Scientist: The target is the tRNA threonylcarbamoyladenosine biosynthesis protein TsaE from a Bacteroidia bacterium, part of the machinery that makes a conserved tRNA modification. The site is awkward because opposite charges sit close together. Lys4 and Lys19 lie among Glu2, Glu18, Glu125, Glu129 and Asp130, with greasy Val6, Phe23 and Met136 in between. How does one surface satisfy all of that?

Colleague: By matching each charge locally and covering the greasy patches with side chains of the right shape. Everything here is computed, not measured: the contacts come from modelled structures, and a variant counts as better or worse by how favorably a structure prediction model rates its interface.

Scientist: These are the sequences. The binder is an antibody Fv, with heavy chain HC and light chain LC, each numbered sequentially from its first residue.

Target: MESKLVYKNLDELPVVAEKILNFANGCKVFAFYGELGTGKTTIIKAICEYLHVTDQTSSPSFNILHEYVTQNNTPIYHFDFYRIKNLNEVYDLGFENYINGENYCFIEWPQNMEQLLDVKNVKIEINVEDEQRVLMLSL

Starting design: VH: DVQLQESGPGLVKPSQSLSLTCSVTGYSITSGVLWNWIRQFPGNKLEWMGYINNKGSTKYNPSLKNRVSITRDTSKNQFFLKLNSVTAEDTARYYCTRDLTGLDYWGQGTLVTVSA VL: DIVMTQSQKFMSTSVGDRVSITCKASQNIFNDVAWYQQKPGQSPKLLIYSASNRHTGVPDRFTGSGSGTDFTLTINNMKSEDLADYFCQQNLFVPLTFGAGTKLELK

The predicted pose of the binder on its target:
Amino acid sequence: MESKLVYKNLDELPVVAEKILNFANGCKVFAFYGELGTGKTTIIKAICEYLHVTDQTSSPSFNILHEYVTQNNTPIYHFDFYRIKNLNEVYDLGFENYINGENYCFIEWPQNMEQLLDVKNVKIEINVEDEQRVLMLSL
Amino acid sequence: DVQLQESGPGLVKPSQSLSLTCSVTGYSITSGVLWNWIRQFPGNKLEWMGYINNKGSTKYNPSLKNRVSITRDTSKNQFFLKLNSVTAEDTARYYCTRDLTGLDYWGQGTLVTVSA
Amino acid sequence: DIVMTQSQKFMSTSVGDRVSITCKASQNIFNDVAWYQQKPGQSPKLLIYSASNRHTGVPDRFTGSGSGTDFTLTINNMKSEDLADYFCQQNLFVPLTFGAGTKLELK
């Protein structure tokens, strides 16, 4: 299953977030691929806003894992694996417990730990073409 | 200055394969867009046949019953259509297109007639 | 498959008129509709993408509107060069699908 989404302006992000969640059809693990500056974090924050995130909780691993809380007190997990040096850092987080759980997981730089991403997930590849953000979605 | 141009035989016999080439200039087919084949039947109906994306992955219209394949040669900046087991109902004008925000660049189109 | 319905196969109009061409999707496609103009002997040309955004070089007399399932292409101050076939297309779900087209004719 594959889809293409395109946006240019940040005011389009609420509808982009809705389209991504609709494509996911209940899948809660999302892997974001793209070069630095393509807007991975921006899209993740837009999805979190659509899901009614109200707060961010502290995390001992705040450089790798960001935890958000929705208005219904449910957690959302945002992983950024840009700076990891080895897979032990991912194991030490207990990453497997998050992606096998029932809460949303948004993963930046999944190529740095691809072999550990062994569950069904929404793959999102982001490129910039002619000042447009082009998102290729696949399951 | 992006340009697309279709080429290939204009006449194909029933049960044979239709093969077309799209030559792209002014833009790399490996950039983050989709490269499509569209056909237009007598009577103007447009049908999407499939795409190949910037990484070589393909999607096809299920209505073509697995008769279609799309491939590419990145060194020549070309992508190709093959349609197997053609009938007279495959007579159409065939277009290659780029899909960024919509189908923003079209080739001139090439008429393919399927006739004995 | 998503069916795109252009209920008006032909529309009669005059130069200077405001013309509205409609398109209905068989299910919610958000704003993922594009509009194409095709003149005799030419390839289709993109006019509008994402329901309301004009493609580069398209005159501002062409406007698109709608969301969900109901979409409209409007031509303000119709010109003789605007006599053509117009197609809507959904760009959200595979297979990509087109409306049957609407032909603008002079009265």
């Amino acid at each position: 299953m594959e889809s293409k989404l395109v946006y240019k302006n940040l005011d389009e992000l609420p509808v982009v977030a809705e389209k991504i969640l609709n494509f996911a059809n209940g899948c809660k693990v999302f892997a974001f691929y793209g070069e630095l500056g393509t807007g991975k974090t921006t899209i993740i924050k837009a999805i979190c806003e659509y899901l009614h995130v109200t707060d961010q909780t502290s995390s001992p691993s705040f450089n790798i894992l960001h935890e958000y809380v929705t208005q219904n007190n449910t957690p959302i997990y945002h992983f950024d694996f840009y700076r990891i040096k080895n897979l032990n850092e991912v194991y030490d987080l207990g990453f497997e417990n998050y992606i096998n759980g029932e809460n949303y997981c948004f993963i930046e730089w999944p190529q740095n730990m691809e072999q550990l991403l062994d569950v069904k997930n929404v793959k999102i590849e982001i490129n910039v073409e002619d000042e447009q953000r082009v998102l290729m979605l696949s399951l | 200055d992006v340009q697309l141009q279709e080429s290939g035989p204009g006449l194909v016999k029933p049960s044979q394969s239709l093969s077309l080439t799209c030559s792209v200039t002014g833009y790399s087919i490996t950039s983050g867009v989709l490269w499509n084949w569209i056909r237009q039947f007598p009577g103007n109906k447009l049908e999407w046949m499939g795409y190949i994306n910037n990484k070589g992955s393909t999607k096809y219209n299920p209505s073509l019953k697995n008769r279609v394949s799309i491939t590419r040669d990145t060194s020549k900046n070309q992508f190709f259509l093959k349609l197997n087991s053609v009938t007279a109902e495959d007579t159409a004008r065939y277009y290659c297109t780029r899909d960024l925000t919509g189908l923003d660049y079209w080739g001139q189109g090439t008429l393919v007639t399927v006739s004995a | 498959d998503i069916v795109m319905t252009q209920s008006q196969k032909f529309m009669s109009t005059s130069v200077g008129d405001r013309v509205s061409i409609t398109c209905k999707a068989s299910q919610n496609i958000f704003n993922d509709v594009a509009w194409y103009q095709q003149k005799p002997g030419q390839s289709p040309k993109l006019l509008i993408y994402s329901a309301s955004n004009r493609h580069t070089g398209v005159p501002d007399r062409f406007t698109g509107s709608g969301s969900g399932t109901d979409f409209t292409l409007t031509i303000n101050n119709m010109k003789s060069e605007d006599l053509a076939d117009y197609f809507c297309q959904q760009n959200l779900f595979v297979p990509l699908t087109f409306g049957a087209g609407t032909k603008l004719e002079l009265k």

Colleague: In the starting model, HC Asp99 forms a salt bridge with target Lys4, and HC Arg98 forms one with target Asp130. HC Tyr51 and Asn53 hydrogen-bond to target Glu2. On the light chain, Asp32 pairs with target Lys19, Phe30 packs against the helix residues Glu18, Lys19 and Asn22, and the backbone of Leu92 hydrogen-bonds to target Ser3.

Scientist: The first design carries two mutations, HC threonine 101 to leucine and LC aspartate 32 to glutamate. Thr101, in CDR-H3, packs on target Gln132. Asp32, in CDR-L1, holds the salt bridge with target Lys19. What happens?

Colleague: Predicted binding is essentially unchanged, so the parent stays as it is. Leu101 now packs on target Val6 instead of Gln132, while Glu32 keeps the salt bridge with Lys19 and also packs on it. HC Lys55 gains a salt bridge with target Glu125. Glutamate has the same charge as aspartate, which probably explains why Lys19 stays paired, but with two mutations together their separate effects can't be read.

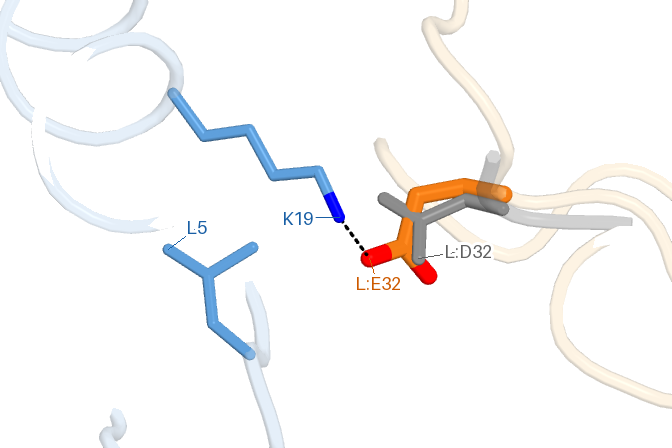
LC aspartate 32 to glutamate, with the old side chain in gray, the new one in orange and target residues Leu5 and Lys19 in blue. Only one of the repeated predictions is pictured each time, with dashes for its possible hydrogen bonds; the text counts only contacts that most of the models share.

Scientist: Next, two mutations in CDR-L3: LC valine 94 to isoleucine and LC leucine 96 to tyrosine. Val94 only grazes target Glu2, and Leu96 has no lasting contact with the target.

Colleague: This design outperforms the parent in silico and replaces it, so Ile94 and Tyr96 are carried forward. Ile94 packs on Glu2 and pairs with it backbone to backbone. Tyr96 makes only a marginal contact with target Lys4. The larger isoleucine may simply fill more space beside Glu2, though the pair was changed together and neither mutation can claim the gain.

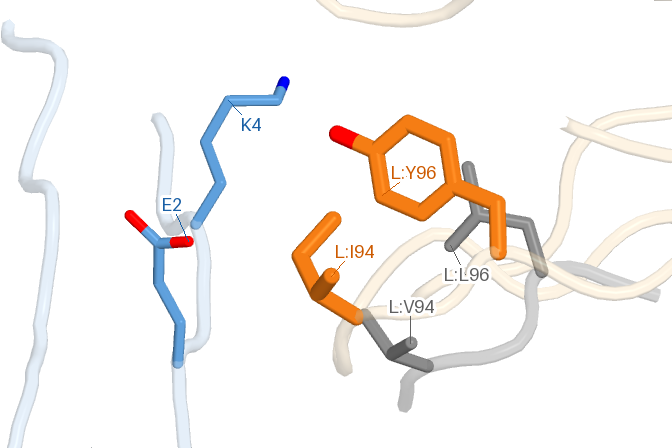
LC valine 94 to isoleucine and LC leucine 96 to tyrosine, shown with target residues Glu2 and Lys4.

Scientist: Next door, LC phenylalanine 93 to tyrosine. Phe93 packs on target Ser3. The mutation adds one hydroxyl to the ring. Does that matter here?

Colleague: It is expected to enhance affinity, and Tyr93 joins the parent. The ring still packs on Ser3, now also reaches target Met1 and Phe23, and the residue hydrogen-bonds to target Asn22. A likely reason is that tyrosine keeps the aromatic face for the greasy neighbors while its hydroxyl offers something polar to Asn22.

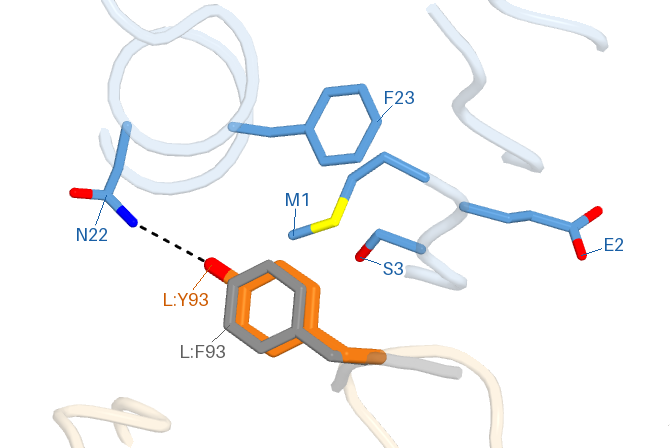
LC phenylalanine 93 to tyrosine, among target residues Met1, Glu2, Ser3, Asn22 and Phe23.

Scientist: Now LC leucine 92 to threonine, also in CDR-L3. The backbone of Leu92 hydrogen-bonds to target Ser3 and pairs with the backbone of target Lys4. If the backbone does the work, is the side chain free to change?

Colleague: No. Predicted binding is sharply reduced, and the parent keeps Leu92. Thr92 has only a glancing contact with Ser3, and both backbone bonds are gone. So is the backbone pairing between LC Ile94 and target Glu2, along with the packing of LC Tyr93 on Ser3 and of HC Tyr51 on target Met136. A new salt bridge from HC Lys55 to Glu125 doesn't make up for it. Threonine is smaller and more polar than leucine, and the loop probably needs leucine's greasy bulk to hold its position.

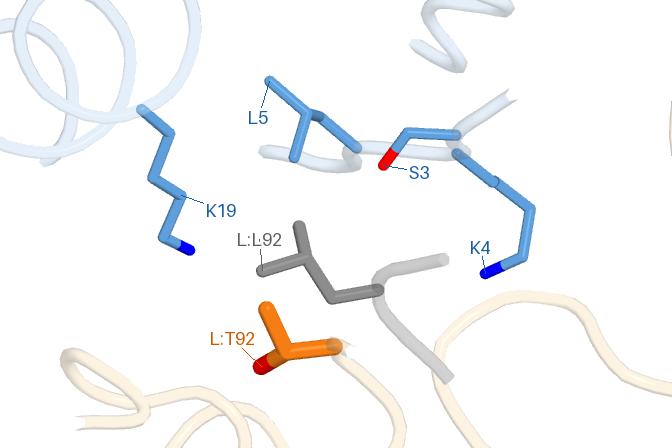
LC leucine 92 to threonine, near target residues Ser3, Lys4, Leu5 and Lys19.

Scientist: Moving to CDR-L1, LC phenylalanine 30 to histidine. Phe30 packs on target Glu18, Lys19 and Asn22. Histidine is also a flat ring, and two of those three neighbors are charged.

Colleague: The design underperforms in silico by a wide margin, and Phe30 stays. The model can't place His30 reliably, so its new contacts can't be read. Histidine is smaller and more polar than phenylalanine, so the likely loss is greasy surface against the helix.

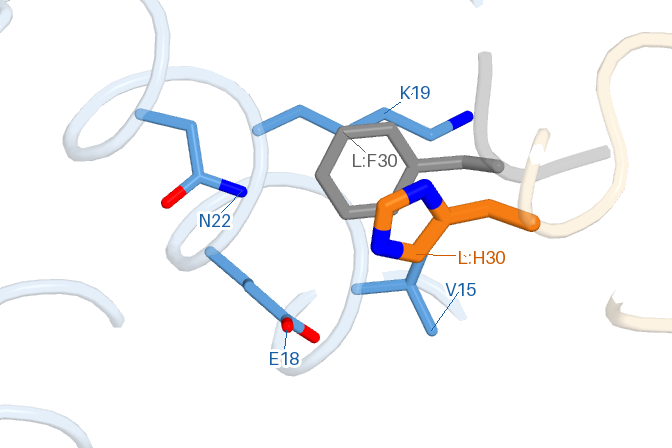
LC phenylalanine 30 to histidine, facing target residues Val15, Glu18, Lys19 and Asn22.

Scientist: Then HC aspartate 99 to glutamine, in CDR-H3. Asp99 packs on target Lys4 and forms a salt bridge with it. Glutamine is longer and polar, but neutral.

Colleague: This mutation is expected to reduce affinity severely, and the parent is kept. Gln99 has no dependable position in the model. The plainest inference is the charge: glutamine can't form a salt bridge, which leaves Lys4 without its partner.

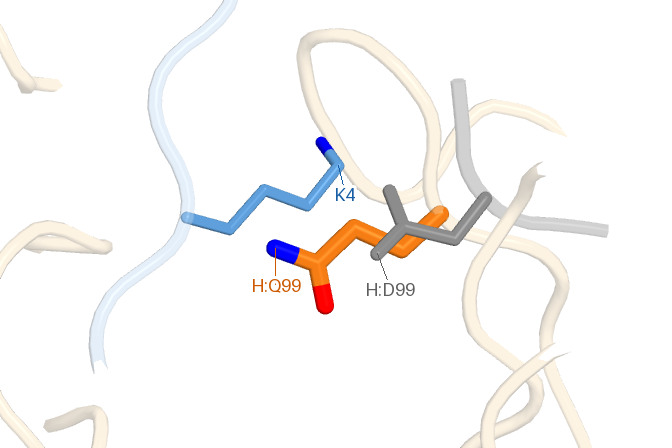
HC aspartate 99 to glutamine, opposite target residue Lys4.

Scientist: Back to LC leucine 92, this time to phenylalanine. The parent residue still makes its backbone bonds to target Ser3 and Lys4. Phenylalanine is greasy like leucine, but bigger.

Colleague: Predicted binding again drops steeply, so leucine remains. Phe92 keeps the backbone bond to Ser3 and packs on target Leu5 and Lys19, but the pairing with Lys4 disappears. Elsewhere, Tyr93 loses Ser3, HC Tyr51 loses Met136 and HC Leu100 loses Glu129, while HC Lys55 gains Glu125. The bulkier ring probably shifts the loop, so more contact at position 92 costs contact around it.

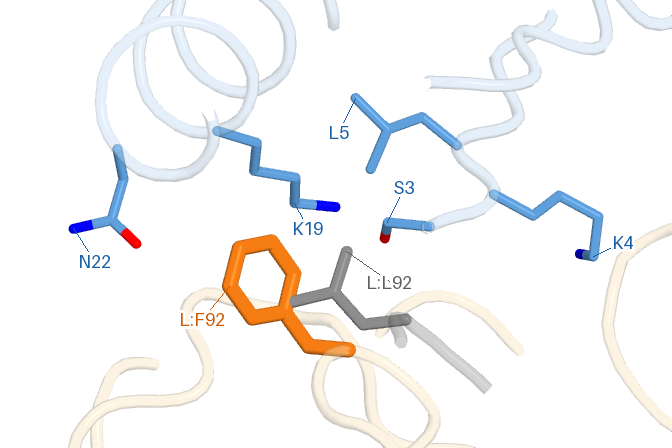
LC leucine 92 to phenylalanine, near target residues Ser3, Lys4, Leu5, Lys19 and Asn22.

Scientist: Another pair: HC valine 33 to isoleucine in CDR-H1, and LC asparagine 91 to aspartate in CDR-L3. Val33 packs on target Glu129. Asn91 sits at the margin of target Lys4, so the second mutation puts a negative charge near a positive one.

Colleague: The design underperforms the parent in silico and is set aside. Ile33 still packs on Glu129, and Asp91 is no closer to Lys4 than asparagine was. HC Lys59 gains a salt bridge with target Glu2, but HC Leu34 no longer packs on Lys4. That lost packing may contribute, but the contacts don't show which mutation is responsible.

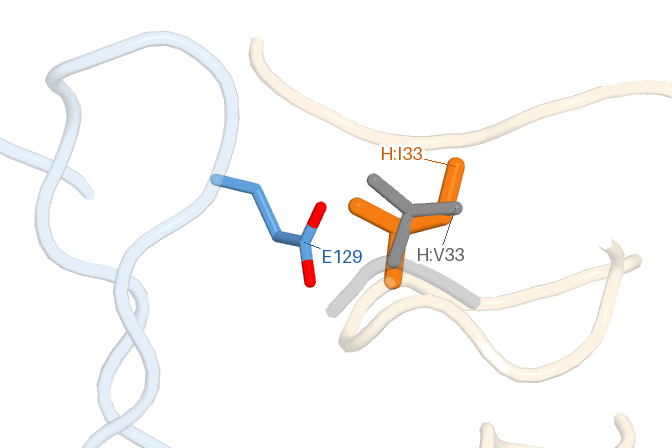
HC valine 33 to isoleucine, beside target residue Glu129.

Scientist: LC proline 95 to leucine, between Ile94 and Tyr96. Proline 95 has no lasting contact with the target, and it is the most rigid residue available.

Colleague: Predicted binding is improved, and Leu95 enters the parent. Leu95 doesn't make steady contact either. The change appears next door, where Ile94 now also packs on target Ser3 and Met136, although HC Tyr51 gives up its own packing on Met136. Replacing proline may let the loop settle Ile94 better, but that is indirect, and the contacts don't fully explain the gain.

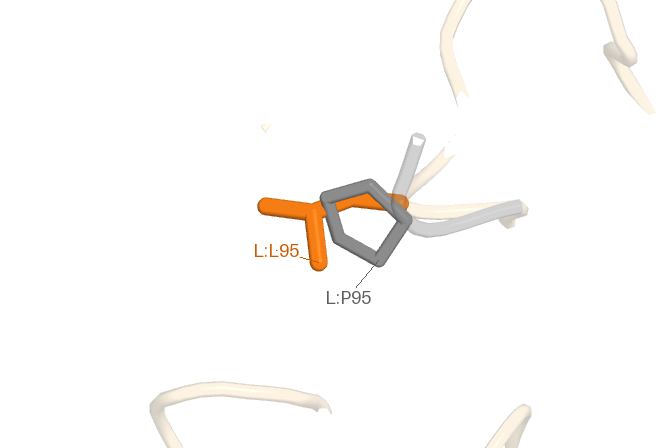
LC proline 95 to leucine, with no target residue close enough to be drawn.

Scientist: Two light-chain mutations together: asparagine 31 to lysine in CDR-L1, and tyrosine 96 to leucine in CDR-L3. Asn31 hydrogen-bonds to target Lys19, and Tyr96 just reaches target Lys4.

Colleague: The result is far below the parent in silico, so both old residues stay. Neither Lys31 nor Leu96 has a steady contact with the target. HC Tyr51 also loses its hydrogen bond and packing on Glu2, and HC Arg98 loses its salt bridge with Asp130, while HC Lys59 gains one with Glu2. A lysine facing Lys19 brings two positive charges together, which is a plausible part of the problem, but the design can't separate it from the loss of Tyr96.

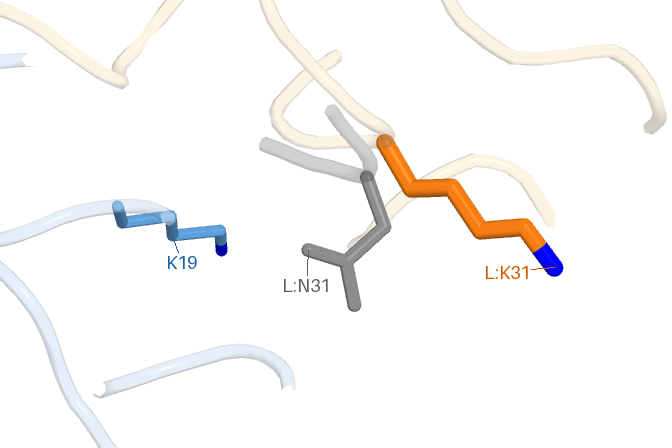
LC asparagine 31 to lysine, near target residue Lys19.

Scientist: LC isoleucine 94 to methionine. In the parent, Ile94 pairs backbone to backbone with target Glu2 and packs on Glu2, Ser3 and Met136. Methionine is about as greasy, but unbranched and more flexible.

Colleague: It is expected to reduce affinity by a large amount, and isoleucine is kept. Met94 packs on all three of those residues and on Lys4 as well, yet the backbone pairing with Glu2 is lost, as is the packing of HC Lys59 on Glu2. So side-chain contact alone isn't enough. The branched isoleucine probably suits the paired backbone better than a flexible chain does.

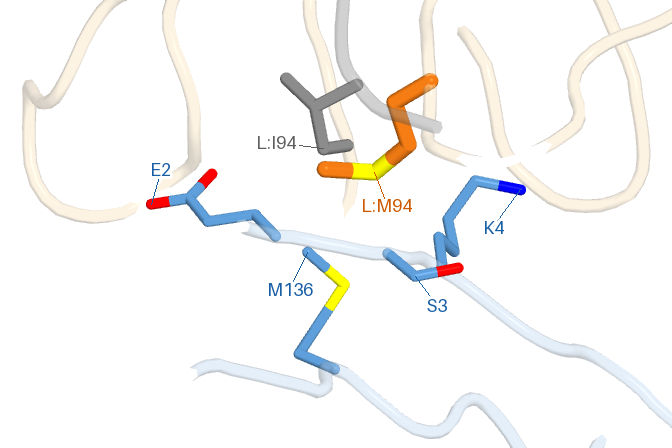
LC isoleucine 94 to methionine, among target residues Glu2, Ser3, Lys4 and Met136.

Scientist: LC tyrosine 93 to glutamate. Tyr93 packs on target Met1 and Phe23 and hydrogen-bonds to Asn22. Glutamate could still offer Asn22 a polar partner.

Colleague: Predicted binding is reduced, and Tyr93 remains. Glu93 packs on Met1 only; the contacts with Phe23 and Asn22 are both gone. Glutamate has no ring and carries a charge, a poor match for the greasy side of this pocket.

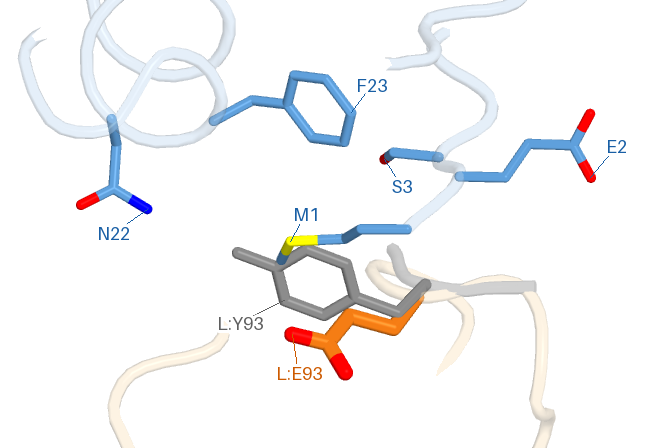
LC tyrosine 93 to glutamate, among target residues Met1, Glu2, Ser3, Asn22 and Phe23.

Scientist: LC aspartate 32 to glutamate again, but alone and in the current parent. Asp32 still holds the salt bridge with target Lys19.

Colleague: There is no real change in predicted binding, and aspartate stays. Glu32 keeps the salt bridge and adds packing on Lys19. HC Tyr27 also gains packing on Glu129, while HC Thr101 loses Gln132 and LC Leu92 loses its backbone pairing with Lys4. The shared negative charge probably accounts for the tolerance, with small gains and losses offsetting each other.

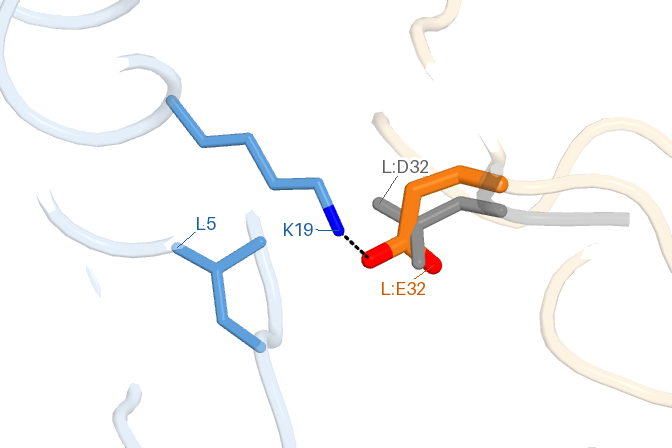
LC aspartate 32 to glutamate in the later parent, with target residues Leu5 and Lys19.

Scientist: A framework position now: LC tyrosine 49 to phenylalanine, which removes a hydroxyl. Tyr49 only skims target Gln132.

Colleague: The design matches the parent in silico, so tyrosine is retained. Phe49 has no steady contact, and HC Thr101 stops packing on Gln132. So little touched the target here that there was probably little to lose.

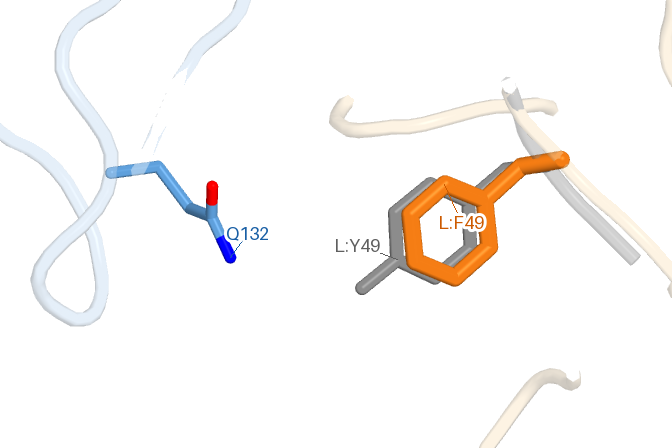
LC tyrosine 49 to phenylalanine, near target residue Gln132.

Scientist: HC aspartate 99 to glutamate. Asp99 forms the salt bridge with target Lys4, and this mutation keeps the charge while lengthening the side chain.

Colleague: It falls short of the parent in silico, and Asp99 stays. Glu99 does keep the salt bridge and packs on Lys4. But HC Tyr51 loses its packing on Glu2, HC Thr101 loses Gln132 and LC Ile94 loses Met136. The longer side chain probably doesn't fit as well in this tight spot, so the charge is needed but isn't sufficient.

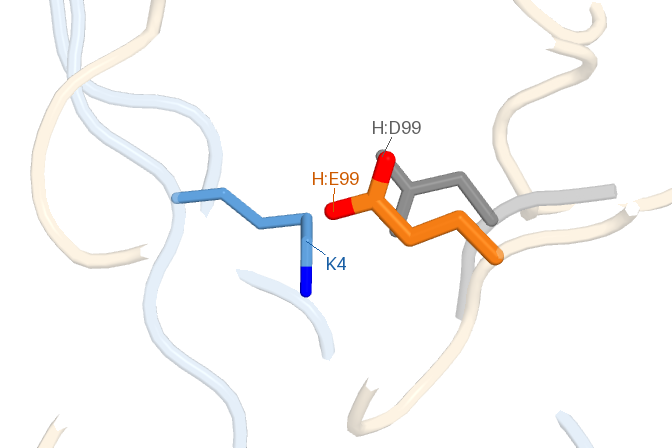
HC aspartate 99 to glutamate, opposite target residue Lys4.

Scientist: HC lysine 59 to arginine, in CDR-H2. Lys59 packs on target Glu2. Both residues are positively charged.

Colleague: Predicted binding holds level, and lysine stays. Arg59 forms a salt bridge with Glu2 in place of the packing. Either positive side chain seems to suit Glu2, and the named salt bridge brings no visible advantage.

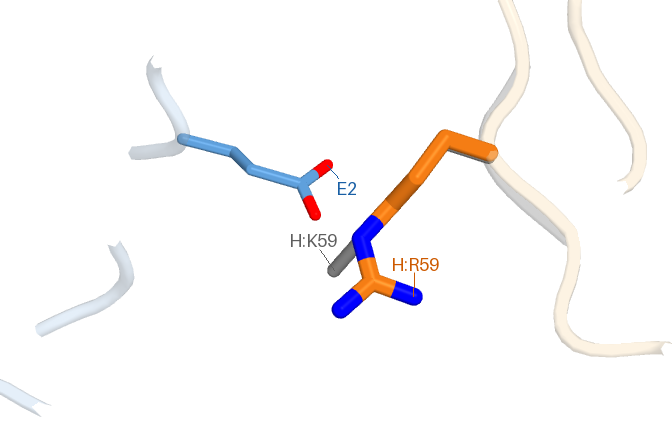
HC lysine 59 to arginine, beside target residue Glu2.

Scientist: HC threonine 101 to serine, which trims a methyl group. Thr101 packs on target Gln132.

Colleague: This one is also neutral in silico, and the parent keeps threonine. Ser101 hydrogen-bonds to Gln132 instead of packing on it. One modest contact replaces another, which probably explains the balance.

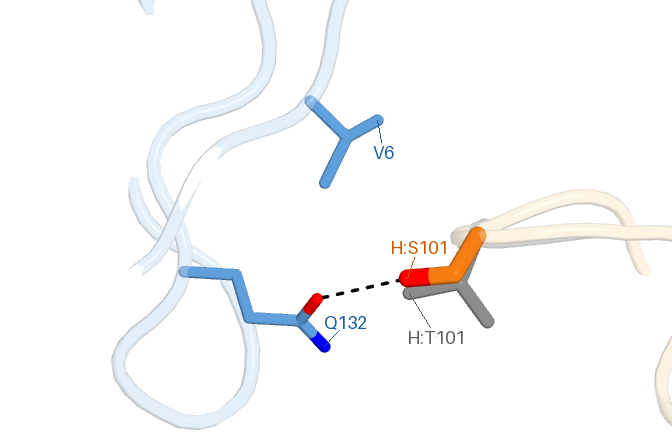
HC threonine 101 to serine, near target residues Val6 and Gln132.

Scientist: Which design stands as the best overall, then?

Colleague: The parent with four light-chain mutations, all in CDR-L3: phenylalanine 93 to tyrosine, valine 94 to isoleucine, proline 95 to leucine and leucine 96 to tyrosine. It is predicted to be far better than the starting design, with a confidently modelled interface, though whether it really binds is unknown.

Final design: VH: DVQLQESGPGLVKPSQSLSLTCSVTGYSITSGVLWNWIRQFPGNKLEWMGYINNKGSTKYNPSLKNRVSITRDTSKNQFFLKLNSVTAEDTARYYCTRDLTGLDYWGQGTLVTVSA VL: DIVMTQSQKFMSTSVGDRVSITCKASQNIFNDVAWYQQKPGQSPKLLIYSASNRHTGVPDRFTGSGSGTDFTLTINNMKSEDLADYFCQQNLYILYTFGAGTKLELK

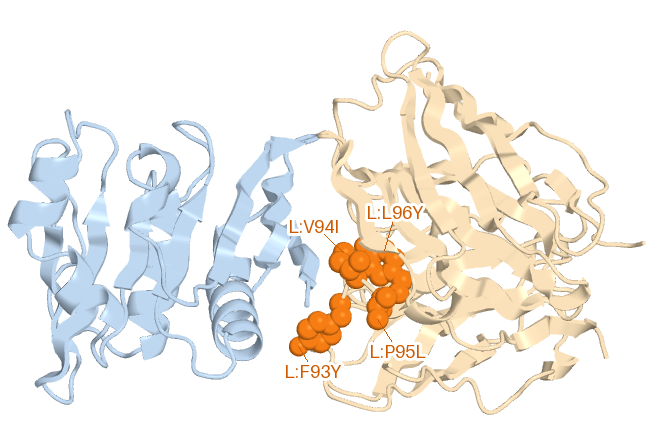
The whole final complex, with the target in pale blue, the binder in pale orange and the side chains that differ from the start as orange spheres.

Scientist: What does this target want from a binder?

Colleague: The predictions favor a close-fitting CDR-L3 along target residues 1 to 4. Position 92 wants leucine: threonine and phenylalanine both cost a great deal. Position 93 wants an aromatic ring with a hydroxyl, since tyrosine beats both phenylalanine and glutamate. Position 94 favors isoleucine over methionine, but its gain over valine arrived together with Tyr96, so that step stays uncertain. Leucine beats proline at 95 without touching the target.

Scientist: And the charges?

Colleague: Target Lys4 wants a negative partner of the right length, which is HC Asp99; glutamate is worse and neutral glutamine much worse. Target Lys19 accepts either acid at LC 32. Target Glu2 accepts lysine or arginine at HC 59. LC Phe30 should stay large and greasy against the helix, at least compared with histidine. Adding a positive charge near Lys19 looks risky, though that was seen only alongside another mutation. HC 101 and LC 49 are forgiving in the variants tried, so they are weaker places to look for gains. The broader caution is that an extra contact isn't a gain in itself: Phe92 and Met94 both add packing, and both lose backbone pairing and predicted binding.